# Reading an antibody interface on an Rrf2 family regulator, swap by swap

The target is an Rrf2 family transcriptional regulator from Eubacteriales, a member of a family of bacterial DNA-binding proteins. The binder is an antibody Fv, with a heavy chain (HC) and a light chain (LC).

Target sequence: MKISAKGKYGLAAMIFIAQQPADECITVLRISETLDISKIYLEQVFALLKKAELVISIKGSSGGYRLSKQSKEITAFDILNAVDVSLFETTDKNISDKASYISKALDEILWKEFDNTIVKYFTGITLYELADASSKNQAGKEIMYYI

Starting design: VH: EVQLQQSGPELVQPGASVKISCKTSGYIFSHDAFHWVKQSHGKSLEWIGGIKLSNGDTSYKQSFKDKATLTVDKSSSTAYMELNSLTSEDSAVYYCATTMDDYWGQGTLVTVSA VL: DILLTQSPAILSVSPGERVSFSCRASQSVSYSLHWFQQRINGSPRLLIEYASRENSGIPSRFSGSGSGTDFTLTINSVESEDIADYYCQQNYSYPYTFGSGTKLEIK

Backbone model:
């Protein structure tokens, strides 16, 4: 299992926004420059995040994005499901019409449990936790440079 | 298999406090949360709040902020909910559940008698 | 608070019938809507998560659909063991809320 570039950049962008003051609108350009991620690619990611109602877009010259709700209310599953849909798609269950008894056994014992466990794992991790950890790591690094 | 075992029924007087335990057996993730739910007789389910096992971070429904206190003991994988200043309106079955509410305790009946 | 309105309050059907439960949210919850079964004297049991994802161990006769504000739980062929109360629940935003429930009765 491999998380796509959209998944990685969606998580990174949301963590960055969550680290900023809640009333601040954050532009795609600022995220692109700060994280060294293509602006065009981030625009695609934010279109998906907005469609999933995880961010609100603010129009105008001072516009950008902010979280639609508190970072404690947003999970890693919410973000990944919005930008990396194939990650949580169920495995194609049909091997062949003649092998339906094998496909059924795999689905009942292996794939259903695995898929549900993965969703539960990511649902347990909040954007708040990720942003808090990122902020602590950033502060620790800055202290090292000045000591 | 994950199981959640709650403490037994409580019969208490108005104004008292009660502390309900919810102990897990089986594997749960270190970042799992426990959620607490109230069900009054013949009524729907009402979310009280949740607590993260790993660090004790809490969230509460506003109406329960002064009524309920959630804690965890990481070493025993046990969640606790304390209800204070009990009134007859607090008489209900209280459930604990894991993240995504996919595992539930058996419920703890709290009865506040006059 | 996001209000979840379930209708009807009671469904009475015969074994083998197809039945649908409705849940309507007062504002969009995206796909963050989940369905629970509660048999008499039992704890709630997760049936469907995120509108349409079947929980592990749930009979295939249960299915869910919808997004935003309108959601449906369907049992395509009701069995006697399905006698229970059914609740929808949203975890889109705090506070998490449940619907008032629909009781399923078998004629």

Residues are numbered sequentially along each chain, so antibody numbering schemes do not apply. Every structure and every outcome here is a computer prediction, not a measurement, and only experiments could confirm the binding effects.

## The site

The binder sits on a mostly helical surface of the target. The light chain covers E53, K69, E73, F77, F88, K112 and E113, and the heavy chain covers T117, K120, Y121, G124 and E129. V119 and T123 lie in between. Charged residues dominate, with F77 and V119 forming a greasy patch among them.

Each trial changes the best design so far, which at first is the starting design.

## Trial 1: LC S32D

S32, in CDR-L1, makes only slight contact with the target's D78. The swap puts an acid there.

It is computed to be strongly unfavorable, so S32 stays. The model finds no reliable placement for D32. A likely reason is charge: D32 and D78 are both negative.

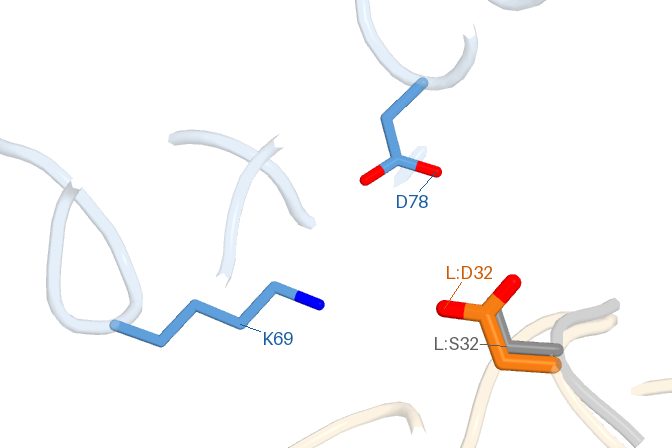
LC S32D near target residues K69 and D78, with the old side chain in gray, the new one in orange and the target in blue. Only one of the repeated predictions is pictured each time, with dashes for its possible hydrogen bonds; a bond that most other predictions lack is treated as absent in the text.

## Trial 2: HC H31I, HC D57V, HC D102W and LC E54D

HC H31 hydrogen-bonds to the backbone of Y121 and packs against Y121, G124 and I125. HC D102 forms a salt bridge with K120, and LC E54 forms one with K112. HC D57 only grazes Y128.

Predicted affinity is far lower, and all four swaps are dropped. None of the new residues is placed with confidence. Perhaps I31 and W102 cannot replace the polar and charged contacts they displace, but the trial cannot say which swap does the harm.

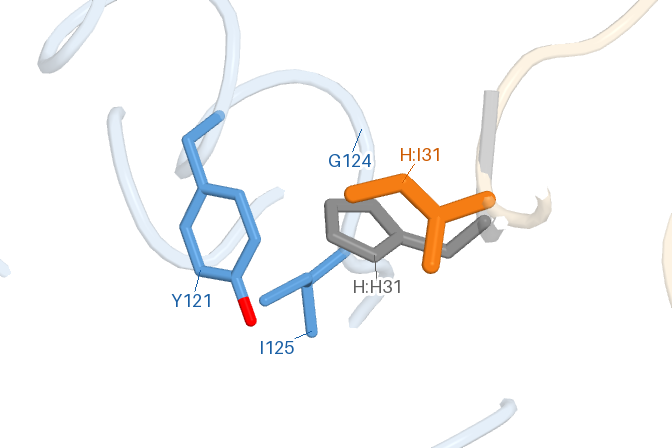
HC H31I near target residues Y121, G124 and I125.

## Trial 3: HC S54N, HC D57Y, LC Y50D and LC N55H

LC Y50 is the busiest of these positions: it packs on F77 and V119 and hydrogen-bonds to T123. LC N55 lightly meets N116, HC D57 is at the edge near Y128, and HC S54 has no steady contact.

The group is computed to be strongly unfavorable, and the best design so far is unchanged. The pose is again unreliable. D50 would set a negative charge against the nonpolar F77 and V119, which may contribute.

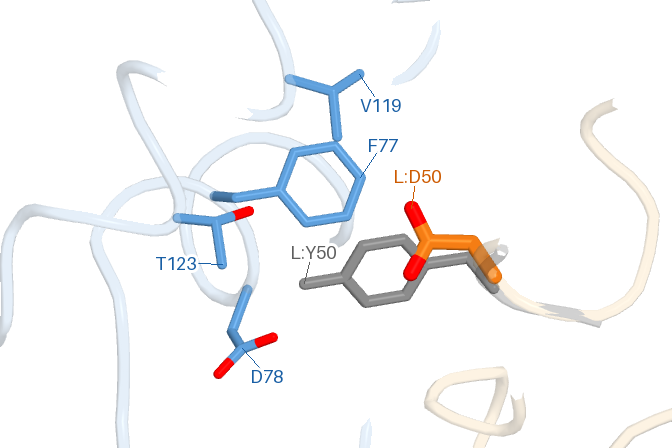
LC Y50D, laid onto the earlier design's pose, near target residues F77, D78, V119 and T123.

## Trial 4: LC S32V, LC E49Q, LC R53M and LC S56N

R53 hydrogen-bonds to the backbone of F88, and S56 to E113. S32 and E49 make only slight contacts, E49 with N116 and V119.

Predicted affinity is about the same, so nothing is carried forward. M53 now packs on F77, while Q49 and N56 both hydrogen-bond to N116. These new contacts may offset the lost bonds to F88 and E113. V32 touches D78 as lightly as S32 did.

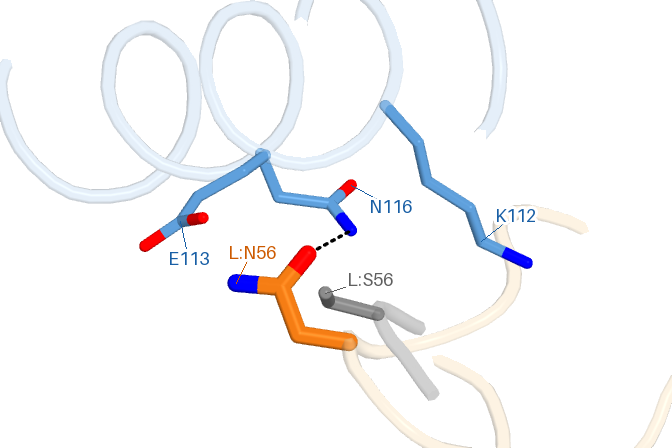
LC S56N near target residues K112, E113 and N116.

## Trial 5: HC T99E, LC E49V, LC R53Y and LC E54Y

HC T99 packs on T123. On the light chain, E54 pairs with K112, R53 holds the backbone of F88, and E49 is marginal.

This combination is computed to be strongly unfavorable and is set aside, with no trustworthy pose. One plausible cost is Y54, which has no negative charge to offer K112, though the other three swaps could matter as much.

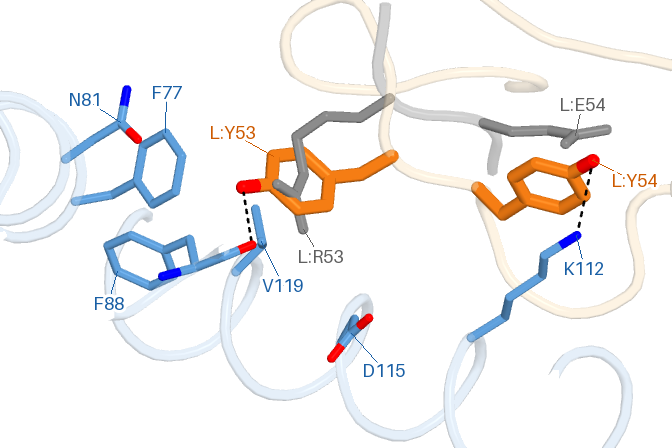
LC R53Y and LC E54Y near target residues F77, N81, F88, K112, D115 and V119.

## Trial 6: HC N55D

N55, in CDR-H2, has no steady contact with the target. The swap adds a negative charge.

Predicted affinity barely moves, and N55 is kept. D55 makes no steady contact either, although the neighboring HC D57 gains a salt bridge with K72. The contacts don't show why that extra pair brings no benefit.

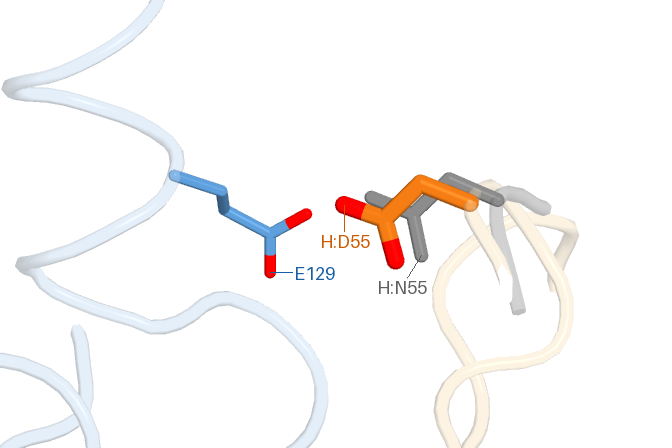
HC N55D near target residue E129.

## Trial 7: LC S28Y, LC Y92F, LC S93L and LC Y94N

S28 hydrogen-bonds to E53. Y92 packs on E53 and K69, its side chain bonding to the backbone of E53 and its own backbone to K69. Y94 packs on E73 and bonds to it through its backbone. S93 lies loosely near K69 and E73.

Predicted affinity is far lower, and the four swaps are discarded. No dependable pose emerges. N94 gives up the aromatic ring that rests on E73, a possible factor among several.

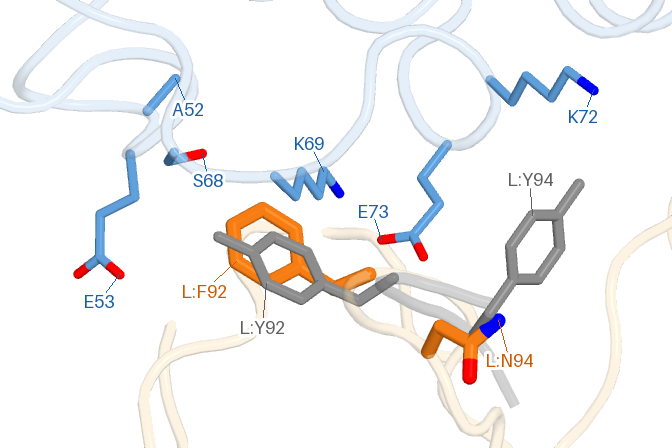
LC Y92F and LC Y94N near target residues A52, E53, S68, K69, K72 and E73.

## Trial 8: HC S54I, LC E54F, LC Y92R and LC Y94N

Three of these positions carry contacts: LC E54 with K112, LC Y92 with E53 and K69, and LC Y94 with E73. HC S54 has none that are steady.

The set is computed to be strongly unfavorable, and the best design so far stands. The new side chains have no confident positions. R92 would bring a positive charge close to K69, which may be part of the problem.

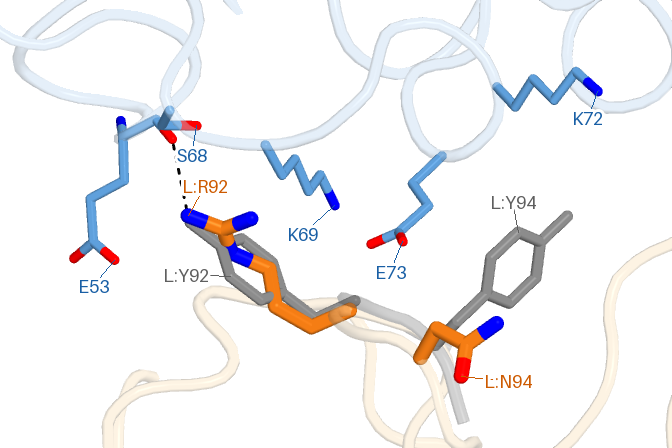
LC Y92R and LC Y94N near target residues E53, S68, K69, K72 and E73.

## Trial 9: HC S54N, HC D101S, LC S32K and LC Y92F

Neither HC S54 nor HC D101 has a steady contact. LC S32 brushes D78, and LC Y92 packs on E53 and K69.

The result is a near tie, so the earlier residues remain. K32 forms a salt bridge with D78, though it also sits close to the like-charged K69. F92 stays on K69 but loses E53, and HC N54 gains a hydrogen bond to E129. Gains and losses may roughly cancel.

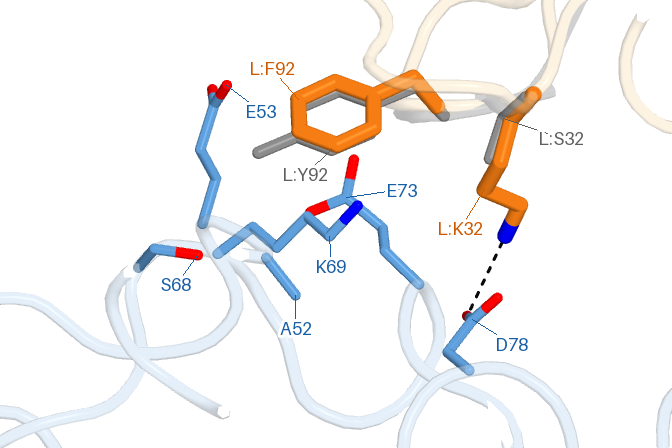
LC Y92F and LC S32K near target residues A52, E53, S68, K69, E73 and D78.

## Trial 10: HC H31V, HC T99D, LC Y92N and LC Y94K

All four positions touch the target: HC H31 at Y121, G124 and I125, HC T99 at T123, LC Y92 at E53 and K69, and LC Y94 at E73.

Predicted affinity falls sharply, and none of the swaps is kept. The model cannot settle the complex. Losing both light-chain aromatic rings at once is a reasonable suspect, but the heavy-chain swaps may share the blame.

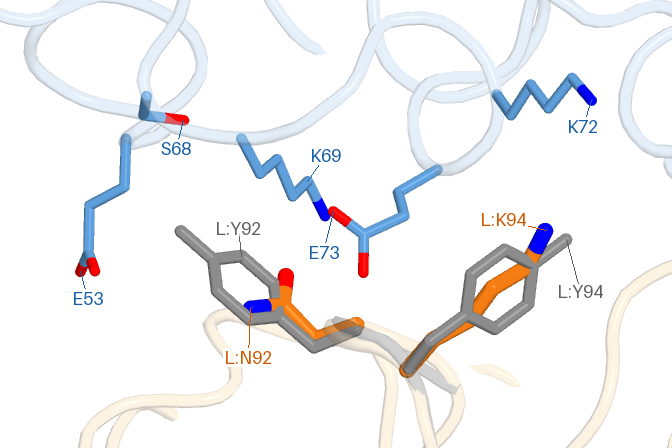
LC Y92N and LC Y94K, laid onto the earlier design's pose, near target residues E53, S68, K69, K72 and E73.

## Trial 11: LC S56N

This swap, part of the group in trial 4, is now tested alone. S56 hydrogen-bonds to E113.

Predicted affinity is essentially unchanged, and S56 stays. N56 packs on E113 and N116 and hydrogen-bonds to N116. It seems to trade one polar contact for another.

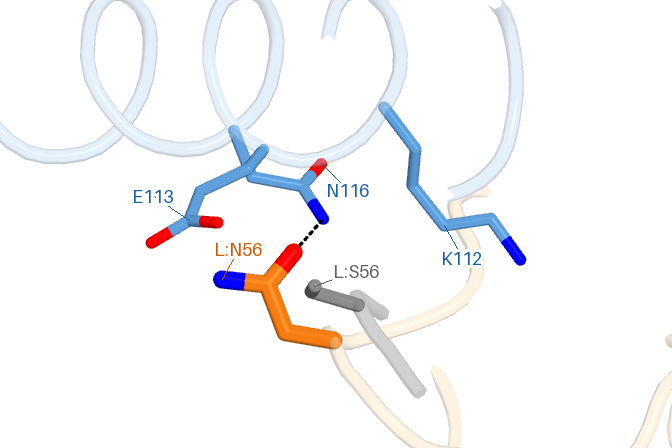
LC S56N alone, near target residues K112, E113 and N116.

## Trial 12: LC Y92W

Y92 packs on E53 and K69, with a side-chain hydrogen bond to the backbone of E53. The swap keeps an aromatic residue but makes it larger.

It is computed to be favorable, and W92 joins the best design so far. The bond to the E53 backbone is gone, but W92 packs on L54 as well as E53 and K69, and its backbone still bonds to K69. The larger nonpolar surface probably pays for the lost bond.

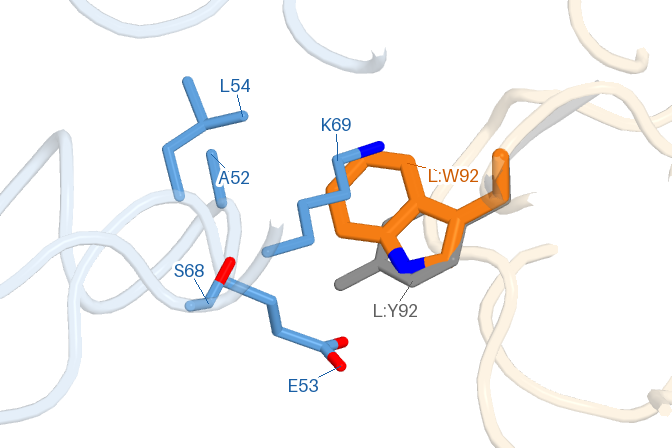
LC Y92W near target residues A52, E53, L54, S68 and K69.

## Trial 13: LC S32Q, LC E49Q, LC R53Y and LC W92R

W92 now packs on E53, L54 and K69. R53 bonds to the backbone of F88 and packs on F88, while S32 and E49 remain marginal.

Predicted affinity is far lower, so W92 and its neighbors are retained. The pose is lost. As in trial 8, an arginine at 92 would face K69 with the same charge, though R53Y is an equally open suspect.

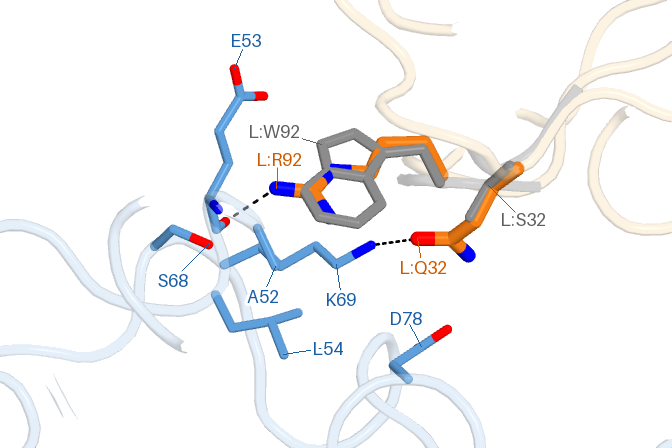
LC W92R and LC S32Q near target residues A52, E53, L54, S68, K69 and D78.

## Trial 14: LC R53F

Here position 53 is tested by itself. R53 holds the backbone of F88 and packs on its side.

The swap is computed to be strongly unfavorable, and R53 stays. F53 has no confident placement. Losing the hydrogen bond is not a full explanation, since R53M loses it too within the neutral group of trial 4. A bulky ring may simply fit poorly here.

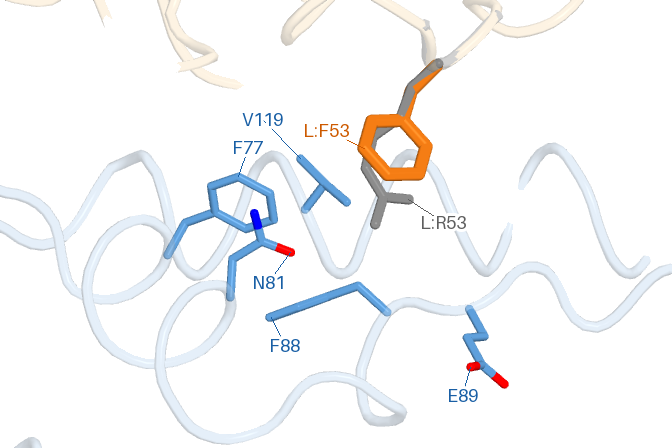
LC R53F, laid onto the earlier design's pose, near target residues F77, N81, F88, E89 and V119.

## Trial 15: HC K52Q, HC D102R, LC S28Y and LC Y50W

HC K52 bonds to the backbone of G124 and forms a salt bridge with E129. HC D102 pairs with K120, LC S28 bonds to E53, and LC Y50 covers F77 and V119 while bonding to T123.

The group is computed to be strongly unfavorable and goes no further. W50 still packs on F77, V119 and T123, and Y28 on E53. However, Q52 only grazes G124, and R102 turns to N116. The loss of two salt bridges, to E129 and K120, may explain much of the drop.

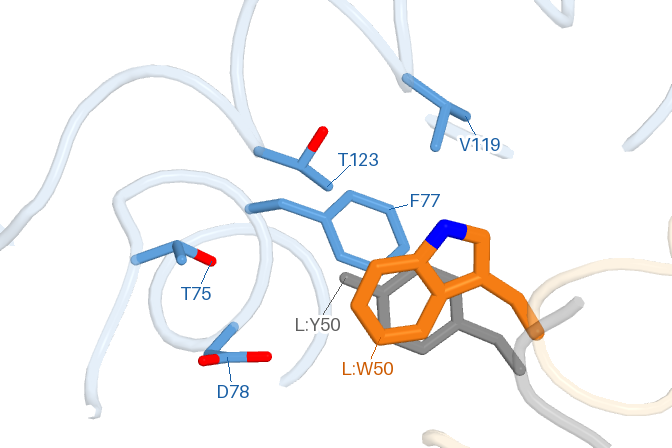
LC Y50W near target residues T75, F77, D78, V119 and T123.

## Trial 16: HC H31N, LC S32R, LC E49G and LC Y94F

In the best design so far, HC H31 packs only on I125. LC S32 and LC E49 are marginal, and LC Y94 packs on E73.

Predicted affinity is higher, and all four swaps are carried forward. N31 bonds to the backbone of Y121 and packs on G124 and I125. R32 forms a salt bridge with D78 and bonds to the backbone of E73, despite sitting near K69. F94 packs on K72 as well as E73, while G49 has no steady contact. The opposite charges of R32 and D78 may help, but the four gains cannot be separated.

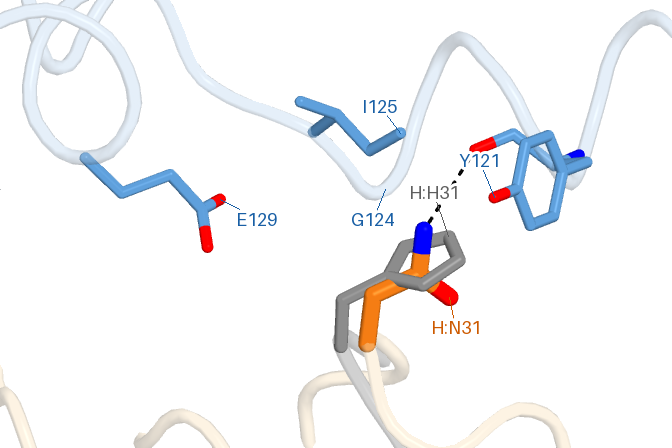
HC H31N near target residues Y121, G124, I125 and E129.

## Trial 17: HC D32G, HC D102P, LC Y31V and LC N55D

HC D32 and HC D102 both form salt bridges with K120. LC Y31 packs on F77 and hydrogen-bonds to D78, and LC N55 is marginal.

Predicted affinity is lower, and the swaps are not adopted. G32 and V31 have no steady contacts, and P102 barely meets K120. D55 does gain a salt bridge with K120, but one new acid probably does not make up for losing two.

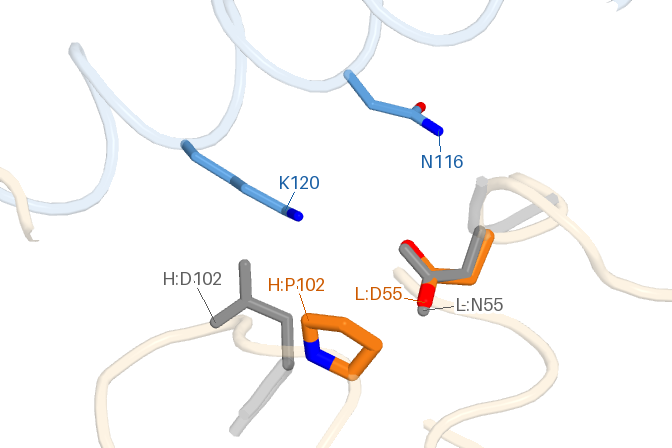
LC N55D and HC D102P near target residues N116 and K120.

## The final design

The overall best is the design from trial 16. It differs from the start by HC H31N and LC S32R, E49G, Y92W and Y94F. Its predicted affinity is far higher than the starting design's, and its modelled interface is held with moderate confidence.

Final design: VH: EVQLQQSGPELVQPGASVKISCKTSGYIFSNDAFHWVKQSHGKSLEWIGGIKLSNGDTSYKQSFKDKATLTVDKSSSTAYMELNSLTSEDSAVYYCATTMDDYWGQGTLVTVSA VL: DILLTQSPAILSVSPGERVSFSCRASQSVSYRLHWFQQRINGSPRLLIGYASRENSGIPSRFSGSGSGTDFTLTINSVESEDIADYYCQQNWSFPYTFGSGTKLEIK

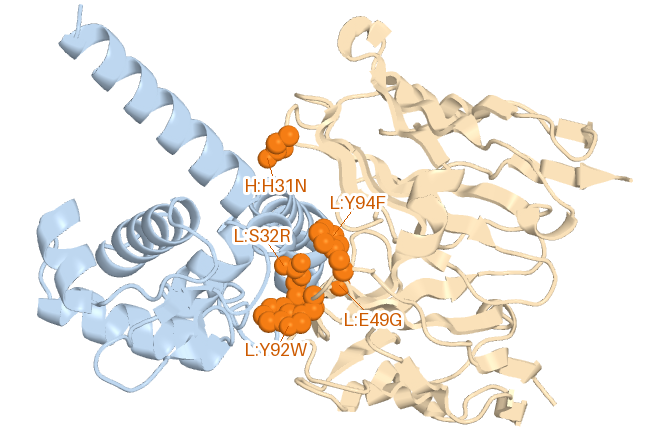
The whole final complex, with the target in pale blue, the binder in pale orange and the side chains that differ from the start as orange spheres.

## What this target wants from a binder

The predictions favor a large aromatic residue at LC 92, where tryptophan spans E53, L54 and K69. This is the clearest gain, because that swap was tested alone. Arginine and asparagine there appear only in groups that lose. At LC 94 an aromatic ring over E73 also looks useful, though no trial isolates it.

Charge should complement the surface. LC 32 sits by D78: aspartate alone is strongly disfavored, while lysine and arginine form salt bridges within groups that hold level or improve. HC D32 and D102 answer K120, HC K52 answers E129, and LC E54 answers K112. Swaps at these four positions occur only in losing groups, so keeping the charges is the cautious choice.

LC 53 favors arginine and should not take phenylalanine. LC Y50 is best left covering F77 and V119. At HC 31, a polar residue that can reach the Y121 backbone looks safer than isoleucine or valine, again on grouped evidence. LC S56 and HC N55 tolerate the single swaps tried, so they offer freedom but, so far, no predicted gain.